A binder at this site on the HTH hxlR-type domain-containing protein from Bacillales has to cover a mixed surface of helix, strand and loop, where acidic side chains lie among a few aromatic and aliphatic ones. Burying such a surface strips water from charged groups, a cost the interface must repay.

Target sequence: MSDFKSDQYGPCTLTVKHACPIELTMHIMGGKWKGIILSLLSKSPMYYNAMRREIPGITQRILTLQLRSMEKDGLIEREETNDNPKRVLYYLTDLGENFVPILKSLEQWGNAYISKQEEGSNLWKVIEDEKKR

Starting nanobody (VHH) sequence: QWQLVESGGGLVQAGGSLRLSCTASGFPVNWANMGWYRQTAGNEREWVALITVGGNTAYADSVKGRFTISRDNAKNTVYLQMNSLKPEDTAVYYCTASHEGRGERRESYWGQGTPVTVSS

Co-folded model of the target and the binder:
Amino acid sequence: MSDFKSDQYGPCTLTVKHACPIELTMHIMGGKWKGIILSLLSKSPMYYNAMRREIPGITQRILTLQLRSMEKDGLIEREETNDNPKRVLYYLTDLGENFVPILKSLEQWGNAYISKQEEGSNLWKVIEDEKKR
Amino acid sequence: QWQLVESGGGLVQAGGSLRLSCTASGFPVNWANMGWYRQTAGNEREWVALITVGGNTAYADSVKGRFTISRDNAKNTVYLQMNSLKPEDTAVYYCTASHEGRGERRESYWGQGTPVTVSS
């Protein structure tokens, strides 16, 4: 984390004088891709091209930018191999590993949210079908 | 102070086995990504093996299937089991640790190295 200053952060509940650590967390881990990448790397170190193939819809440009950002924030490390051809292996740091339980909790919450939306979508579809009559 | 001490190097015949040990002091080995590098005279250090904080492992293609990295948290030691050794495995082997250190920057720590010679 390149611009971190710990004395500027305080509790989120009543902070008008301090930045909120939740805000920092969302800045670091927010977006579509970083949770997916971190989840994959929590299972095994992965080469760049393996991640690109396993993440549906990600482009090389986007993956490169995400990995660069995560490396800058200290969540992942990389190792250039002496293979032929040379490859780049990515893996979590100790900081990235510490986030894994948090990410799992977020996934559980997301699954519950999806279940409620699926119930709503089914109801909405029934209402739309009745309108066509 | 964080220190890494390698041992177990020596002379071995091709096809033989050695187990390298890396004992850490000053930190638990399961708090850091731990690895092995090797270096031959006149060449850059070459990555060999990795064990992450989470316990996952990875190997350079040149050693895959022959070398195994492992961790014993009770002895605070990381091992490199080297089987089916070849003359090209001759090198000085270094244990490494990567950890978020002072100033919240990644820091790399290295042992002094243990020489391995594989004779044909």

All structures and binding effects here were computed, not measured. Residues are numbered sequentially along each chain rather than by an antibody scheme. Every substitution was in the binder, and each mutant was built on and compared with the incumbent, the best design up to that point.

## Mutant 1: S108->R

S108, in CDR3, had no stable contact with the target. S108->R was predicted to make a much tighter binder, and this mutant became the incumbent. The arginine formed salt bridges with target E77 and E79, while binder E46 gained a hydrogen bond to target N82. A long, positive side chain probably suited an acidic pair that serine could not reach.

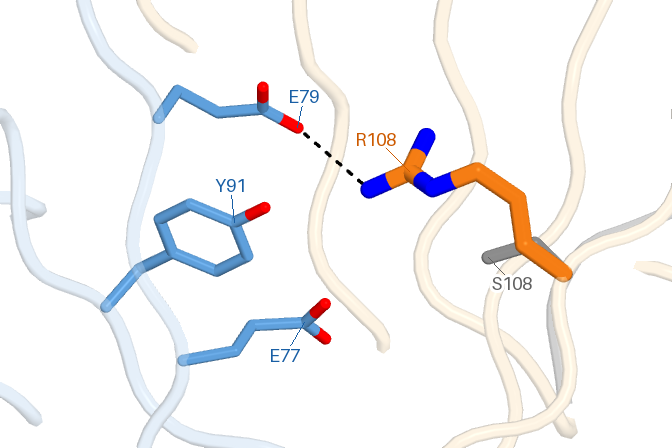
S108->R near target E77, E79 and Y91, with the old side chain in gray, the new one in orange and target residues in blue. Only one of the repeated predictions is pictured each time, with dashes for its possible hydrogen bonds; some don't hold up in repeat predictions, and the text doesn't count them.

## Mutant 2: R106->V

R106, in CDR3, lay against target E77 and T93 and formed a salt bridge with E77. The valine mutant's modelled affinity was far lower than the incumbent's. No reliable bound arrangement emerged, plausibly because valine has neither the charge nor the length to pair with target E77.

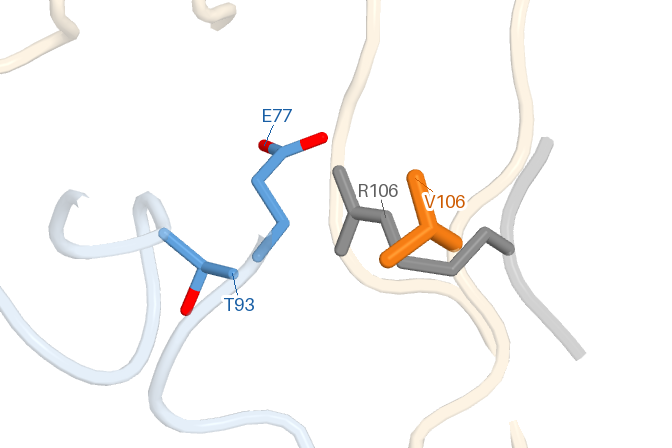
R106->V overlaid on the earlier design's pose, with target E77 and T93.

## Mutant 3: E104->A + R106->V

In CDR3, E104 only grazed target K72, while R106 contacted target E77 and T93. Predicted affinity for the double mutant fell steeply. It could not be placed on the target with confidence. R106->V alone had done the same, so the missing arginine seemed a sufficient explanation.

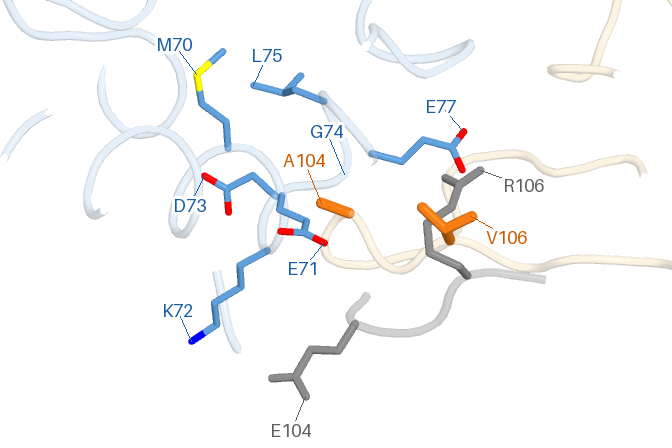
E104->A + R106->V overlaid on the earlier design's pose, with target residues including K72, G74 and E77.

## Mutant 4: A58->M

A58, in CDR2, rested on target P45. A58->M was expected to loosen binding greatly. Methionine kept that contact and also reached target Y47 and L89, so the contacts alone did not explain the loss. Its bulk may have disturbed a close fit against the target loop.

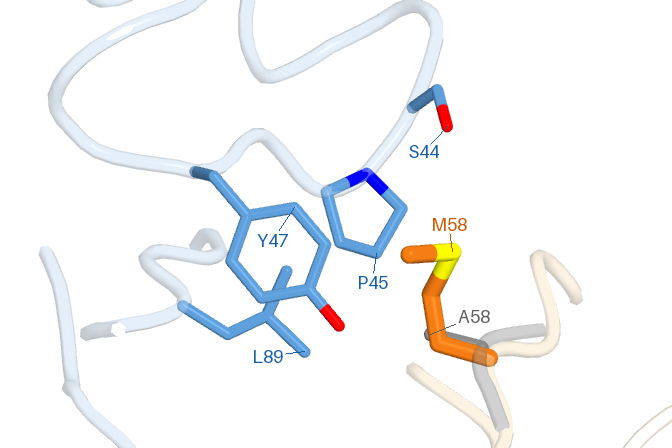
A58->M beside target S44, P45, Y47 and L89.

## Mutant 5: W31->T + E104->A

W31, in CDR1, brushed target D94, and E104, in CDR3, was similarly marginal at target K72. This mutant's computed affinity was higher than the incumbent's, and both substitutions were carried forward. T31 still only brushed D94, A104 made no lasting contact, and binder R106 lost its packing against target E77 but kept the salt bridge. These contacts did not account for the gain. Removing a negative charge near an acidic surface may have helped, but neither substitution was tested alone.

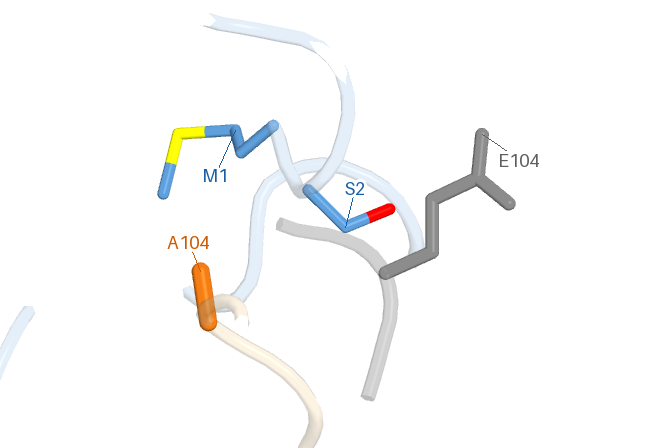
E104->A with target M1 and S2, the old binder superimposed on the new pose.

## Mutant 6: S98->E + E100->D

In CDR3, S98 hydrogen-bonded to target E77, and E100 lightly touched target D94 and L95. Predicted affinity went down. E98 packed against and hydrogen-bonded to target Y91 but sat close to target E77 and E79, while D100 sat near target D94. Binder R106 regained its packing on E77, and binder N33 lost its hydrogen bond to that residue. Repulsion between carboxylates was the likely cause, though this mutant could not separate the two positions.

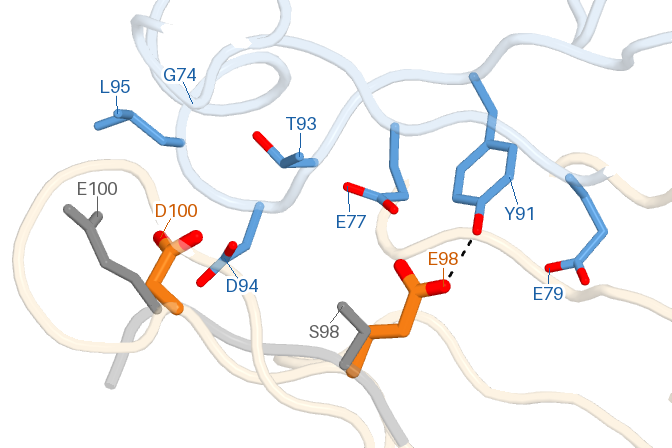
S98->E + E100->D among target residues including E77, E79, Y91 and D94.

## Mutant 7: R108->K

In the incumbent, R108 of CDR3 formed a salt bridge with target E79. R108->K left modelled binding neither appreciably tighter nor looser, so arginine stayed. Lysine made the same bridge, suggesting that a positive charge with enough reach mattered more here than the shape of the group carrying it.

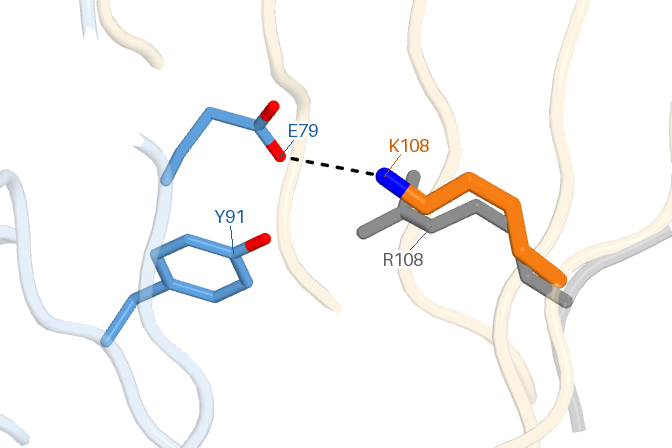
R108->K beside target E79 and Y91.

## Mutant 8: N56->D + R106->K

N56, in CDR2, leaned on target P45, and R106, in CDR3, formed salt bridges with target E77 and D94 and lay against T93. The mutant's computed affinity was far below the incumbent's. Its placement was too uncertain to yield contacts. Lysine may have failed to span two acids as arginine's broad guanidinium group can, or the new aspartate may have been unfavorable, or both.

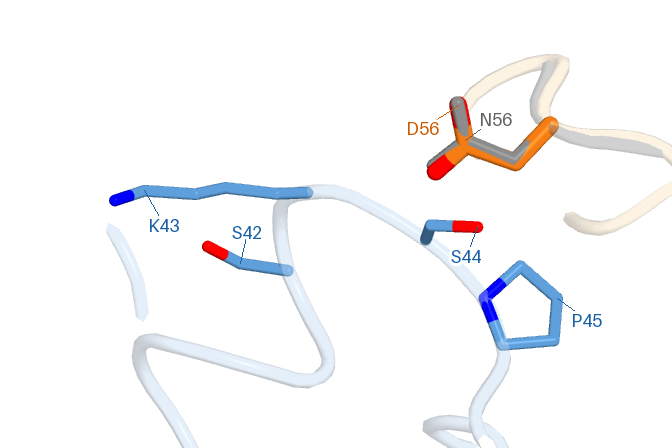
N56->D overlaid on the earlier design's pose, with target S42, K43, S44 and P45.

## Mutant 9: G54->S

G54, in CDR2, made only glancing contact with target E97. Predicted affinity stayed about the same with serine, and glycine was retained. S54 hydrogen-bonded to E97, but neighboring binder V53 stopped packing against that residue, so the gain and loss may have cancelled.

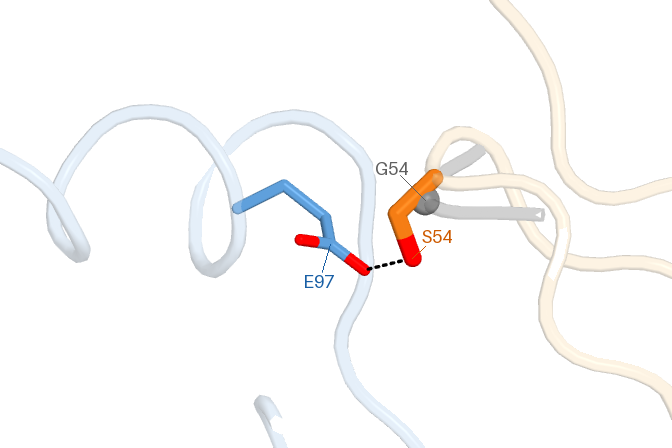
G54->S beside target E97.

## Mutant 10: S98->E

The hydroxyl-bearing S98 of CDR3 was a hydrogen-bond partner of target E77. On its own, S98->E was predicted to make a much looser binder. Glutamate hydrogen-bonded to target Y91 but brought its charge close to target E77 and E79. Binder N33 lost its bond to E77, and framework Y37 lost its packing on E79. Repulsion probably unsettled this polar network. The contacts did not clearly explain why the penalty had been milder alongside E100->D.

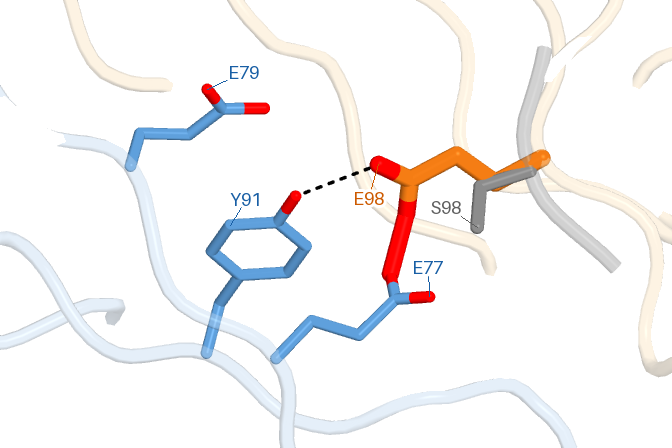
S98->E with target E77, E79 and Y91.

## Mutant 11: G54->S + T57->I

In CDR2, G54 and T57 scarcely reached target E97 and P45, respectively. The mutant's modelled affinity roughly matched the incumbent's, and neither substitution was kept. S54 again gained a hydrogen bond to E97 as binder V53 lost its packing there. I57 had no consistent target contact, which probably explained why it added nothing evident.

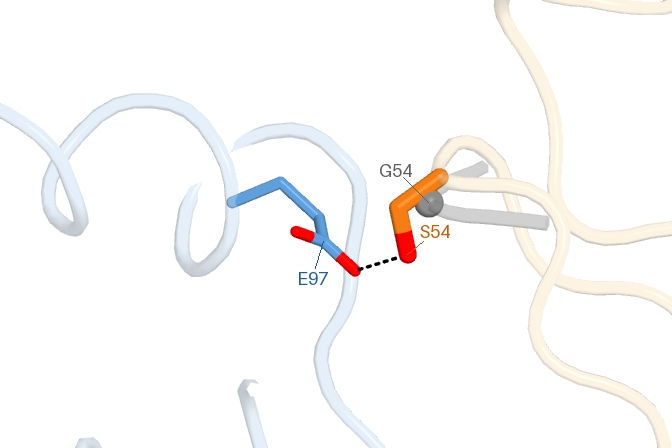
G54->S in the double mutant, with target E97.

## Mutant 12: N33->Y

N33, in CDR1, hydrogen-bonded to target E77 and the backbone of target L92, and packed against target Y91. Predicted affinity dropped sharply with tyrosine. No dependable pose was found. The large ring probably could not fit where the compact amide had made its two hydrogen bonds.

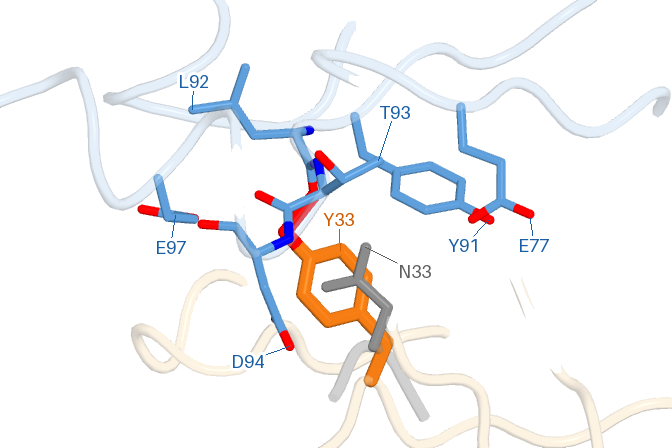
N33->Y with target residues including E77, Y91 and L92.

## Mutant 13: E100->V

E100, in CDR3, made only faint contact with target D94 and L95. E100->V was expected to tighten binding, and this mutant became the incumbent. Valine nestled against target G74, T93 and L95, and its backbone hydrogen-bonded to target D94. Binder R106 regained packing on target E77 and gave up its salt bridge with D94. A compact nonpolar side chain apparently suited this patch, and it also removed a negative charge near D94.

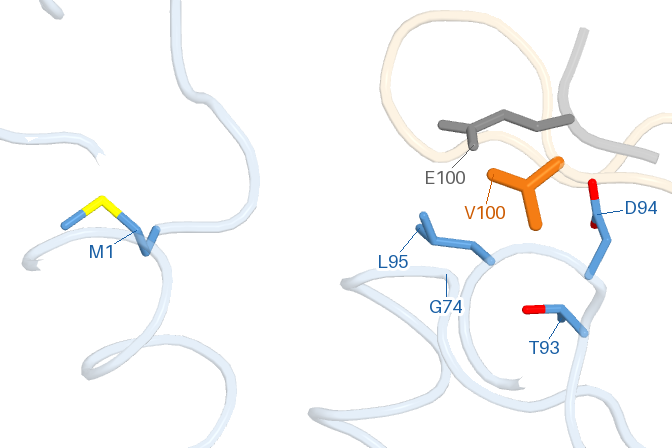
E100->V with target M1, G74, T93, D94 and L95.

## Mutant 14: N33->F

N33 of CDR1 still linked target E77, Y91 and the L92 backbone. The phenylalanine mutant's computed affinity was far lower than the incumbent's. As with tyrosine, no trustworthy complex emerged, consistent with a need for a small, hydrogen-bonding side chain here.

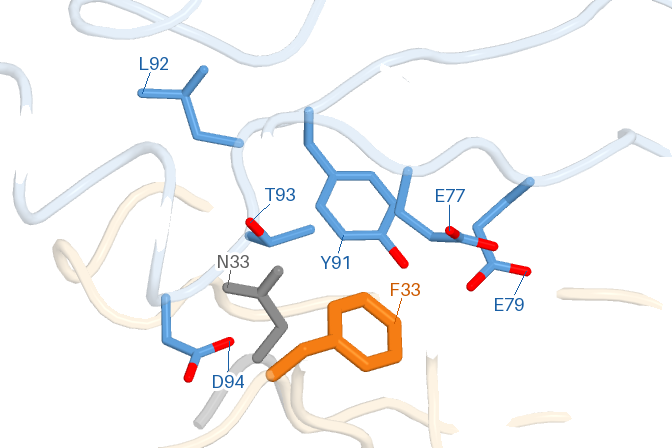
N33->F with target residues including E77, E79, Y91 and L92.

## Mutant 15: N56->D

In this incumbent, N56 of CDR2 hydrogen-bonded to the backbone of target S42 and rested against target S44. Predicted affinity declined with aspartate. D56 contacted target S44 and P45 but lacked the hydrogen bond, probably because a carboxylate cannot donate one to a backbone carbonyl. The loss was smaller than in mutant 8, hinting that R106->K had contributed there, although the two backgrounds differed.

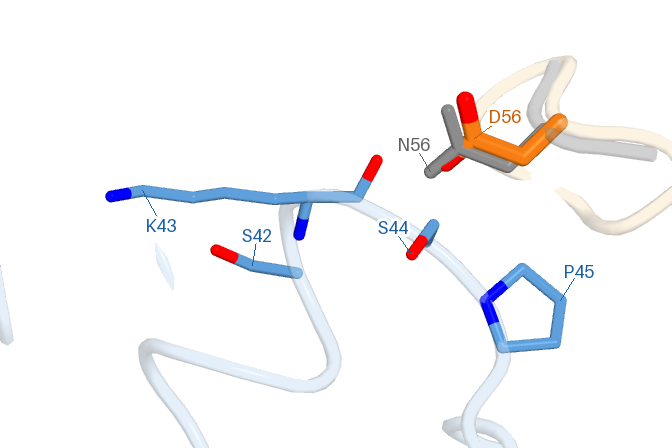
N56->D beside target S42, K43, S44 and P45.

## What the predictions favored

The best design was mutant 13, carrying W31->T + E100->V + E104->A + S108->R. It was predicted to bind far better than the start, and its interface was modelled with confidence.

Final sequence: QWQLVESGGGLVQAGGSLRLSCTASGFPVNTANMGWYRQTAGNEREWVALITVGGNTAYADSVKGRFTISRDNAKNTVYLQMNSLKPEDTAVYYCTASHVGRGARRERYWGQGTPVTVSS

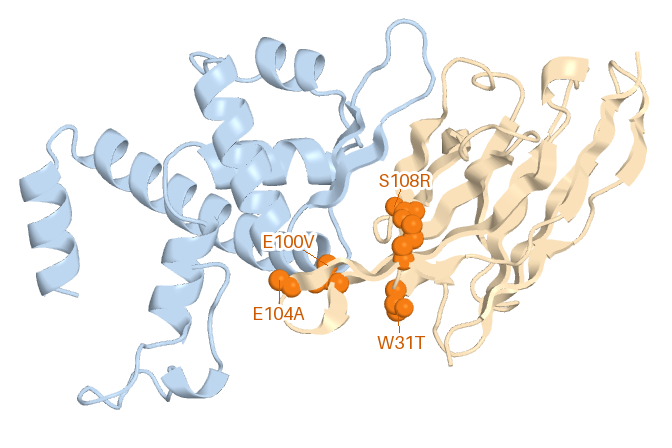
The whole final complex, with the target in pale blue, the binder in pale orange and side chains that differ from the start as orange spheres.

The predictions favored a binder that met target E77 and E79 with positive charges and small hydrogen-bond donors: arginine at 106, arginine or lysine at 108, asparagine at 33 and serine at 98. Nearby, they preferred nonpolar valine at 100 against target G74, T93 and L95. Facing target S42 to P45, they preferred a neutral amide at 56 and a small side chain at 58. Binder Y37, E46, W47, L50, T52, V53 and D61 completed the interface but were never varied.

The changes to avoid were an acid at binder position 56 or 98, an aromatic ring at 33, methionine's bulk at 58, and replacement of R106. Extra contacts did not in themselves raise predicted affinity, and seemed to help only where charge and size also suited the target surface.